# Side-chain requirements of a minibinder against a DUF2442 domain

An aspartate on a strand of the target offered a binder two things at once: a negative charge to pair with, and a backbone available for hydrogen bonding. It lay within the site studied here, on a DUF2442 domain-containing protein from Verrucomicrobiota, for which a 66-residue minibinder was edited. All structures and binding outcomes described below came from computation rather than measurement.

Target sequence: MRSHLKALRHNGDFRIVFSYADGLVAELDFGQYVGMEQGPVVEALQDEQFFDQAFVDHGALTWPSGYDVCPDVLRFWCEQGRVCSHEETDAYFLHALPRAEPAGK

Starting binder: QKFYQIDEKTGKLLRKEPLDYEEIEKLYITRHGPRPPVEINGKIFRKYILKDKNGNIKTFYVEIPQ

Modelled complex:
Amino acid sequence: MRSHLKALRHNGDFRIVFSYADGLVAELDFGQYVGMEQGPVVEALQDEQFFDQAFVDHGALTWPSGYDVCPDVLRFWCEQGRVCSHEETDAYFLHALPRAEPAGK
Amino acid sequence: QKFYQIDEKTGKLLRKEPLDYEEIEKLYITRHGPRPPVEINGKIFRKYILKDKNGNIKTFYVEIPQ
Repeated sequence: MRSHLKALRHNGDFRIVFSYADGLVAELDFGQYVGMEQGPVVEALQDEQFFDQAFVDHGALTWPSGYDVCPDVLRFWCEQGRVCSHEETDAYFLHALPRAEPAGK
Repeated sequence: QKFYQIDEKTGKLLRKEPLDYEEIEKLYITRHGPRPPVEINGKIFRKYILKDKNGNIKTFYVEIPQ
């Protein structure tokens, strides 16, 4: 529910303003993200005309191809005020940065 | 890079051999985007949810080194 995206508004130049029911509003710049997306089956998000077709589907940032951003991931980015790297995002959800796991448990 | 099919509930491999990057690119045409990683059998995996040309959706797991 907290991560359920209420609305989005395209501001051009790969920027989107996101709004949530709890009052969070954030503009994120996807310009570097769409150029740095890696592996397999890369989407054509670098095409601004296609990028601007993003919409909210069941609380998720979604493109017509079905590419999306998990609501919890987008909420994290909005709380940070920027699109975060794969490594930063993974680390946030694992609660382990830097990783110092004890050996053998 | 190795793409495993795993039953998240049991941790069991659904295929003996993982697919490599080239095989994935040949078989799948679209994907879902970023989502949280998962822990399976004490290892951390990034999930790739992929769709083939027939609309079939498959989830693959790539280990994130620790």

The aspartate was the target's D68. In the starting model, the binder's loop from H32 to P37 ran past it and on toward the target's helical residues V73, F93 and L94, while the binder's first helix rested against the target's P40. Each round edited the working design, meaning the best design so far, and was judged against it.

## 1. I29Y and P36A

The binder's I29, on its first strand, only grazed the target's V41 and E43, whereas its loop residue P36 packed against the target's C70, V73 and F93. When the I29Y/P36A variant was assessed, the predicted verdict was strongly detrimental. No reliable pose emerged. Alanine may have sacrificed proline's rigidity and nonpolar surface, but the bulkier tyrosine could also have contributed.

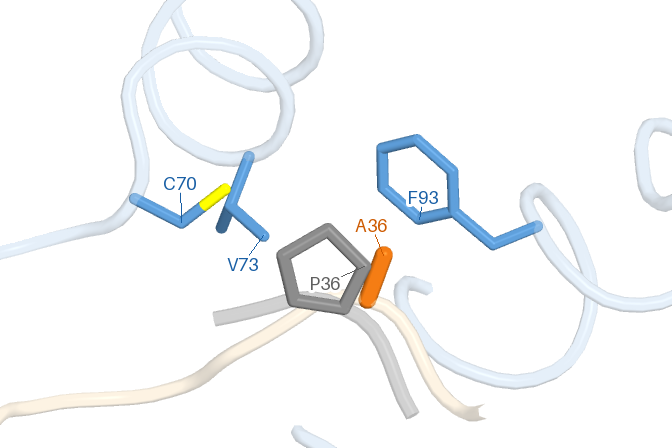
P36A beside the target's C70, V73 and F93, with the old side chain in gray, the new one in orange and target residues in blue. Each close-up shows one of several predicted models, with close polar atoms joined by dashes; the text goes by what most predictions agree on, which may be fewer bonds.

## 2. R35Q and P36S

The binder's R35 formed a salt bridge with the target's D68 and lay against C70, next to the patch covered by the binder's P36. With R35Q and P36S introduced, the forecast for binding was severe impairment. The complex could not be modelled with confidence. The pair removed both a positive charge and a rigid ring, and either loss might have unsettled the loop.

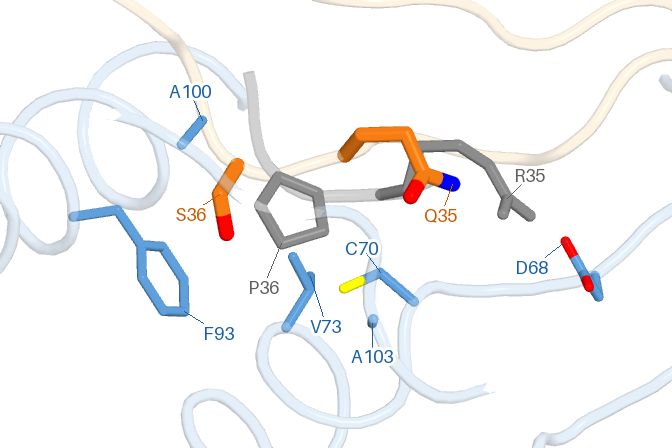
R35Q and P36S near the target's D68, C70, V73 and F93.

## 3. E25S and P34Y

The binder's helical E25 touched the target's P40 and hydrogen-bonded to the backbone of V41. Its P34 nestled among the target's Y33, Y67, V69 and W77, with a backbone hydrogen bond to C70. The sequence containing E25S and P34Y was predicted to bind far more loosely. Its placement was uncertain. Proline plausibly suited this aromatic cluster better than tyrosine, although the shortened helix residue confounded the comparison.

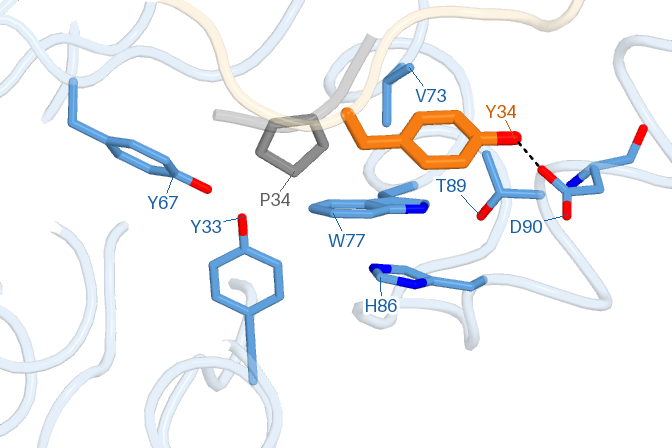
P34Y among the target's Y33, Y67, W77 and H86.

## 4. F3I

The binder's F3, in a loop near the amino terminus, rested on the target's P40. In terms of predicted binding, F3I was a long step backward. Isoleucine made no lasting contact, and the binder's Y21 and I24 also left P40, while its T30 gained a hydrogen bond to the backbone of the target's S65. Aromatic rings stack well on proline, but these shifts alone did not explain so large a penalty.

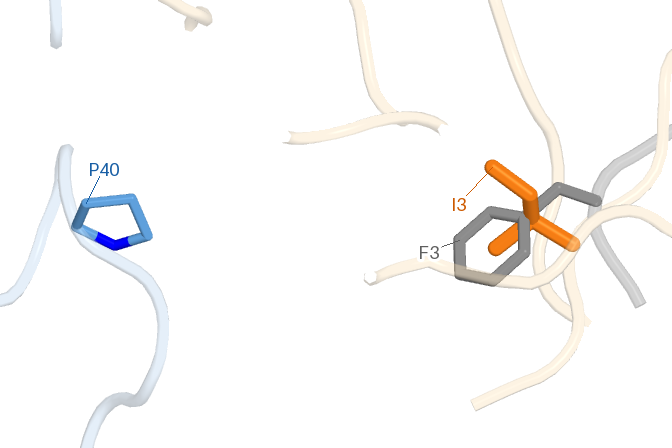
F3I beside the target's P40.

## 5. I44N

The binder's I44, on its third strand, packed against the target's L94. I44N yielded a binder expected to grip the target more firmly, and it was carried into the working design. Asparagine still touched L94, while the binder's R31 lost a hydrogen bond to the backbone of the target's Q38. A polar amide may have suited the edge of the interface, though no new contact accounted for the gain.

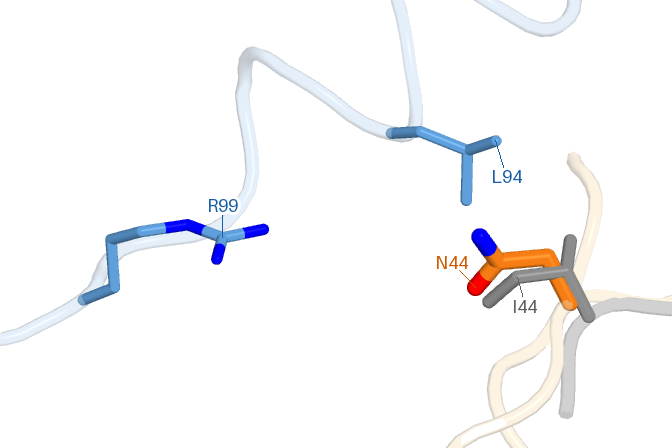
I44N near the target's L94 and R99.

## 6. E25S and P37L

The binder's E25 lay against the target's P40 and V41, and its loop residue P37 now packed on the target's D90, F93 and L94. Once E25S and P37L were introduced, binding was predicted to weaken sharply. No dependable arrangement was found. Leucine kept the nonpolar character but not proline's backbone restraint; any cost of that could not be separated from the effect of E25S.

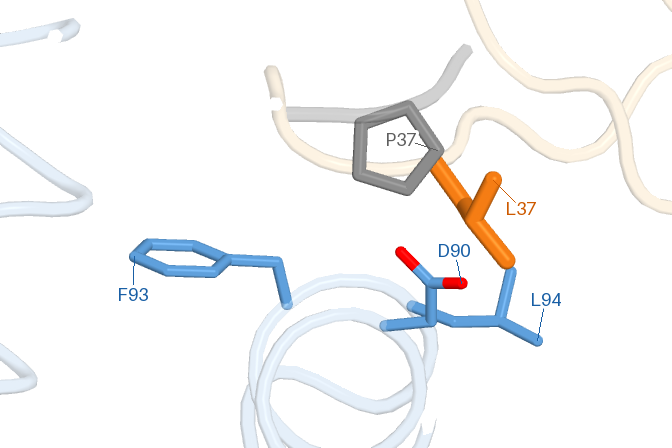
P37L facing the target's D90, F93 and L94.

## 7. F3H and R35E

The binder's F3 covered the target's P40, and its R35 paired with the target's D68. The F3H/R35E variant was judged highly detrimental to predicted binding. Histidine found no stable partner, and glutamate merely brushed the target's C70 and V73. The binder's Y21 and I24 left P40, while its Y28 and T30 reached the target's V41 and S65, respectively. Replacing a salt bridge with like charges was a plausible cause, although F3H was not tested alone.

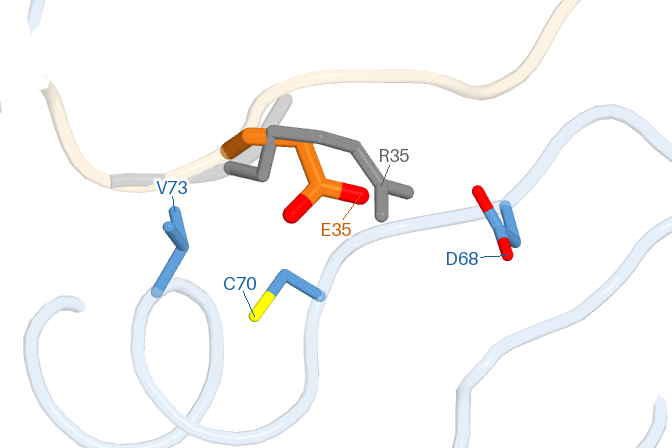
R35E near the target's D68, C70 and V73.

## 8. R31V and R46M

The binder's R31, on its first strand, formed a salt bridge with the target's E37, packed on V41 and Y67, and made hydrogen bonds to P40 and E43. Its R46, on the third strand, paired with the target's D90. For R31V with R46M, the computed verdict was a major impairment. The binder had no convincing pose, perhaps because both edits removed positive charge from an interface with an acidic surface.

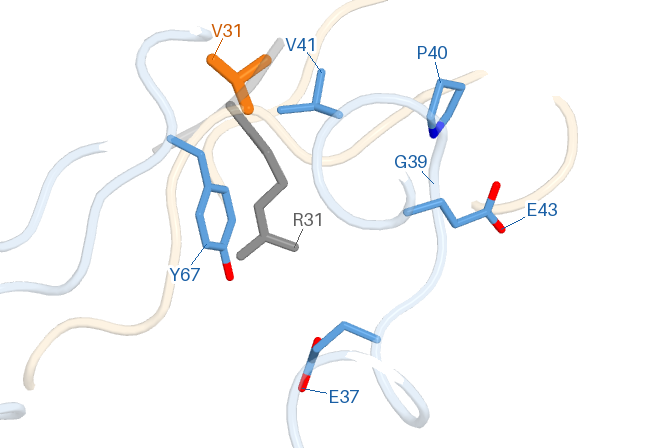
R31V near the target's E37, P40, V41 and Y67.

## 9. H32Q and P34V

The binder's H32 packed against and hydrogen-bonded to the target's D68, and its P34 occupied the aromatic cluster around the target's W77. The sequence carrying H32Q and P34V was expected to bind much less tightly. Its position on the target remained unresolved. Glutamine can hydrogen-bond and valine is nonpolar, so the shapes of the original rings, one or both, may have mattered more than their general chemistry.

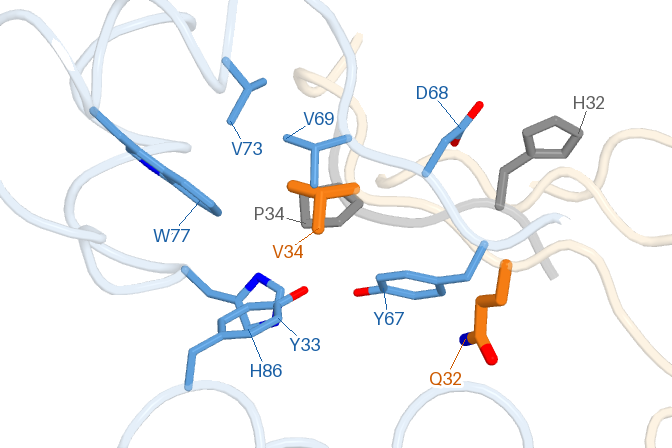
P34V and H32Q near the target's Y33, Y67, D68, V69 and W77.

## 10. R31K and I64R

The binder's R31 reached the target's E37, V41 and Y67, while I64, in its terminal loop, lay on the target's D90. For modelled binding, R31K with I64R was a substantial setback. No trustworthy complex resulted. Lysine preserved the charge but lacked arginine's flat guanidinium group, and the new arginine might have crowded the binder's R46 at D90.

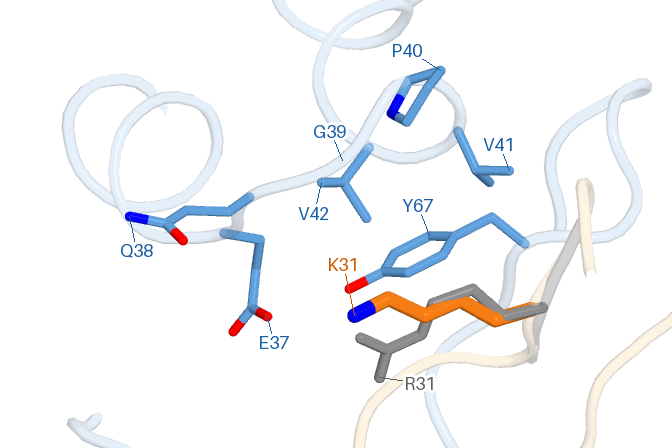
R31K near the target's E37, P40, V41 and Y67.

## 11. R35W

The binder's R35 combined a salt bridge to the target's D68 with packing on C70. R35W gave a binder predicted to hold the target far less firmly. Tryptophan kept the C70 contact but lost the salt bridge, and the binder's F3 and Y21 withdrew from the target's P40. Together with the glutamine and glutamate variants, this single edit suggested that packing could not substitute for positive charge here.

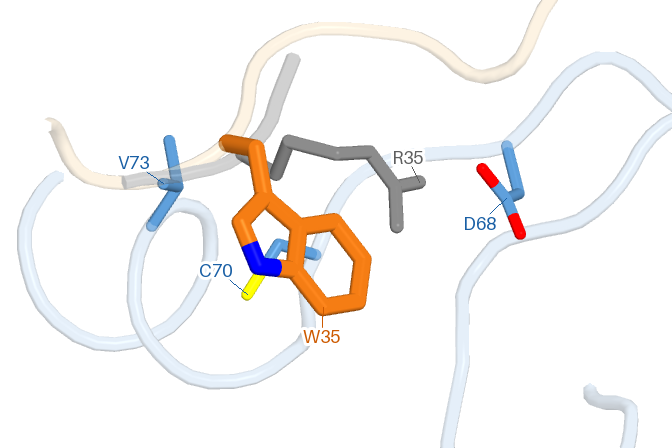
R35W beside the target's D68, C70 and V73.

## 12. E25Q

The binder's E25 packed on the target's P40 and accepted a hydrogen bond from the backbone of V41. With E25Q in the binder, binding was expected to fall steeply. Glutamine scarcely reached the target's G39, and the binder's T30 took up contacts with the target's P40, V41 and V42. The binder's F3 and Y21 left P40, and its R31 lost the salt bridge to the target's E37. So broad a rearrangement from so small an edit suggested that the carboxylate helped position the binder.

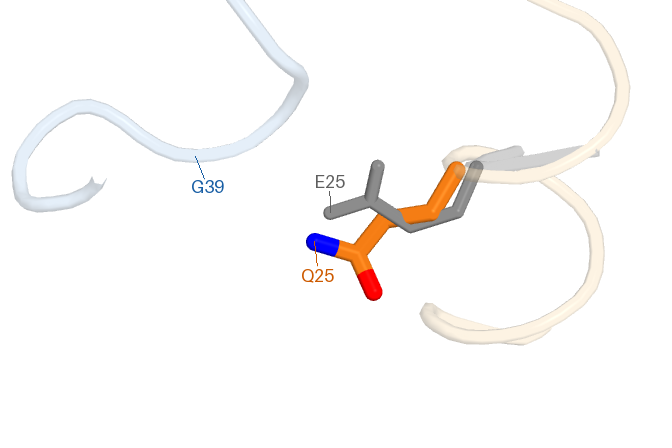
E25Q near the target's G39, with the old binder laid onto the new pose.

## 13. E25K and Y48K

The binder's E25 and its third-strand Y48 both lay against the target's P40. Assessment of the E25K/Y48K variant returned a strongly unfavorable prediction. Neither lysine kept a steady hold on the target, and the binder's F3 and Y21 also lost P40. The result fitted a preference for glutamate at position 25, but removal of the aromatic ring may have shared responsibility.

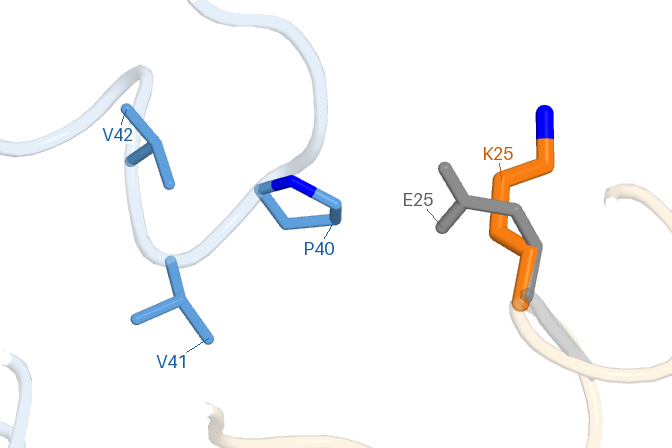
E25K near the target's P40, V41 and V42.

## 14. Y21I and Y28T

The binder's helical Y21 packed on the target's G39 and P40 and hydrogen-bonded to the backbone of Q38. Its loop residue Y28 only skimmed the target's V41. With Y21I and Y28T introduced, the predicted verdict was improvement, and both joined I44N in the working design.

Isoleucine made no persistent contact, and threonine still skimmed V41. The binder's F3 and I24 left P40 and its E25 lost the hydrogen bond to V41, while its T30 bonded to the backbone of the target's S65. Smaller side chains may have let the binder settle differently, but similar shifts had accompanied F3I, so the contacts did not explain the gain. Neither edit could be credited alone.

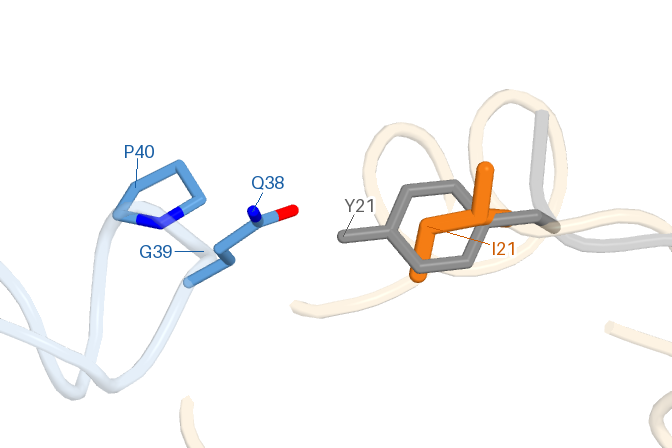
Y21I beside the target's Q38, G39 and P40.

## 15. T30S and P37V

The binder's T30, on its first strand, now hydrogen-bonded to the backbone of the target's S65, and its P37 covered the target's D90, F93 and L94. The sequence with T30S and P37V was modelled as binding far more weakly. It could not be placed reliably. Since serine retained a hydroxyl, loss of the proline was a reasonable suspect, though threonine's branching might also have supported the strand.

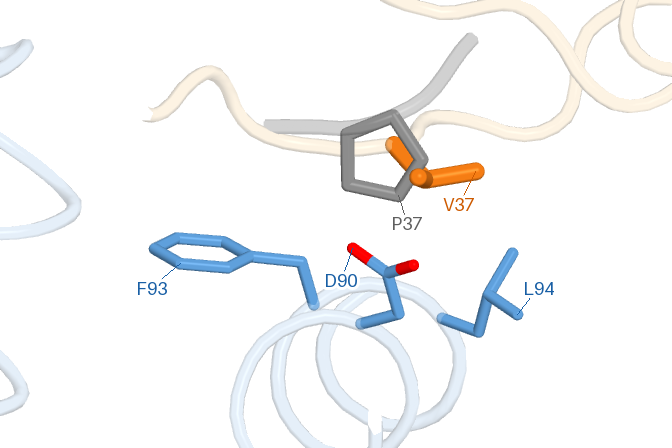
P37V facing the target's D90, F93 and L94.

## 16. R31G

In this working design, the binder's R31 packed on the target's V41 and Y67 without its earlier salt bridge. In predicted binding, R31G marked a large retreat. Glycine made only glancing contact with the target's V41, G66 and Y67, and the binder's R35 slipped off the target's C70. Removing the side chain probably cost packing and loosened the approach to the loop.

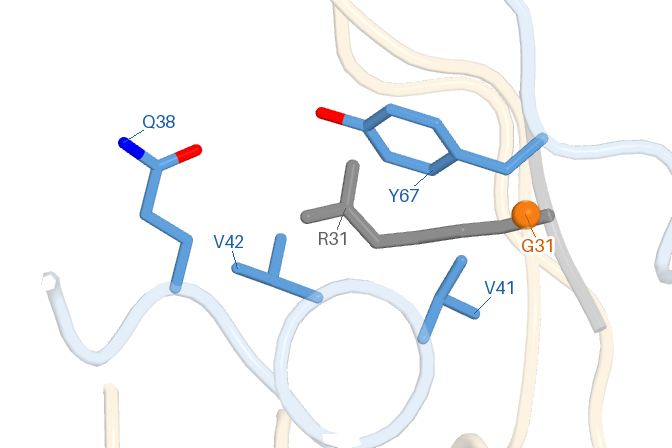
R31G near the target's V41, V42 and Y67.

## 17. R31M

The binder's R31 again started out against the target's V41 and Y67. R31M produced a binder whose computed grip was much weaker. Methionine hardly touched either residue, despite its length and nonpolar character. Taken with the valine, lysine and glycine variants, this pointed to arginine's particular combination of reach, charge and a planar tip.

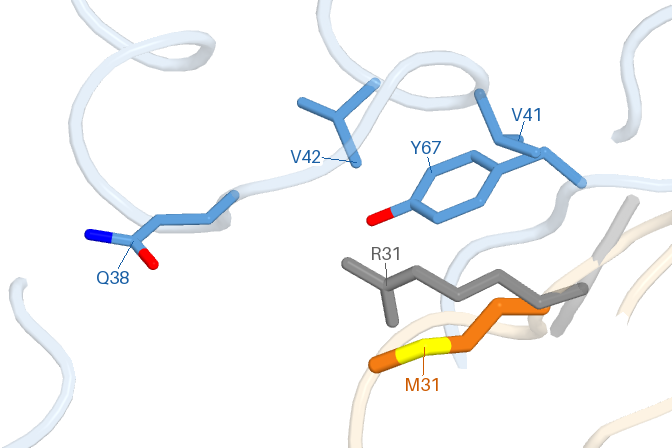
R31M near the target's V41, V42 and Y67.

## 18. H32R and P34W

The binder's H32 hydrogen-bonded to the target's D68, and its P34 sat among the target's Y33, Y67, V69 and W77. When H32R and P34W were introduced, binding was predicted to weaken, though less drastically than in the other rejected rounds.

Arginine formed a salt bridge with D68. Tryptophan made backbone hydrogen bonds with the target's D68 and C70, kept V69 and W77, and exchanged Y33 and Y67 for V73, S85, H86 and T89. The binder's R31 gained a backbone bond to the target's Y67, while its R35 lost the target's C70. A large ring could thus be accommodated, but the added contacts apparently did not make up for the original fit.

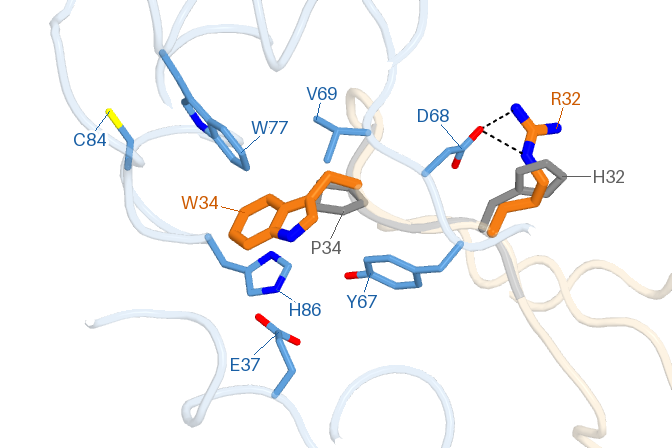
P34W and H32R near the target's Y67, D68, V69, W77 and H86.

## What the predictions favored

The best design carried Y21I, Y28T and I44N. It had a confidently modelled interface and was predicted to bind better than the starting binder.

Final binder: QKFYQIDEKTGKLLRKEPLDIEEIEKLTITRHGPRPPVEINGKNFRKYILKDKNGNIKTFYVEIPQ

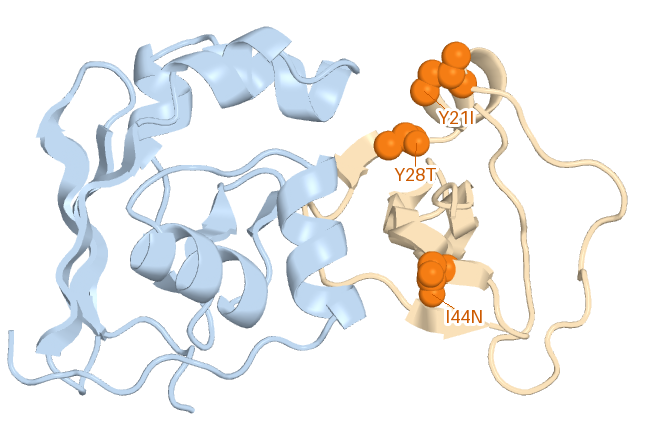
The final complex, with the target in pale blue, the binder in pale orange and side chains that differ from the start as orange spheres.

The predictions favored an intact binder segment from T30 to P37. Its H32, G33 and R35 engaged the target's D68, while its prolines at 34, 36 and 37 covered the nonpolar surface from the target's Y67 and W77 to F93 and L94. Single edits gave the clearest support for arginine at 31 against the target's V41 and Y67, positive charge at 35 beside D68, and glutamate at 25 near P40. Phenylalanine at 3 was also preferred, although it no longer touched the target in the final model. Support for the prolines, T30, H32 and the pairing of the binder's R46 with the target's D90 was less direct, because each was changed only alongside another residue.

The favored edits lay at the margins: a small polar side chain at binder position 44, and smaller, branched ones at 21 and 28 together. The predictions argued against neutralizing or reversing the charges at 25, 31 and 35, replacing the loop's prolines, or adding bulk merely to make more contacts.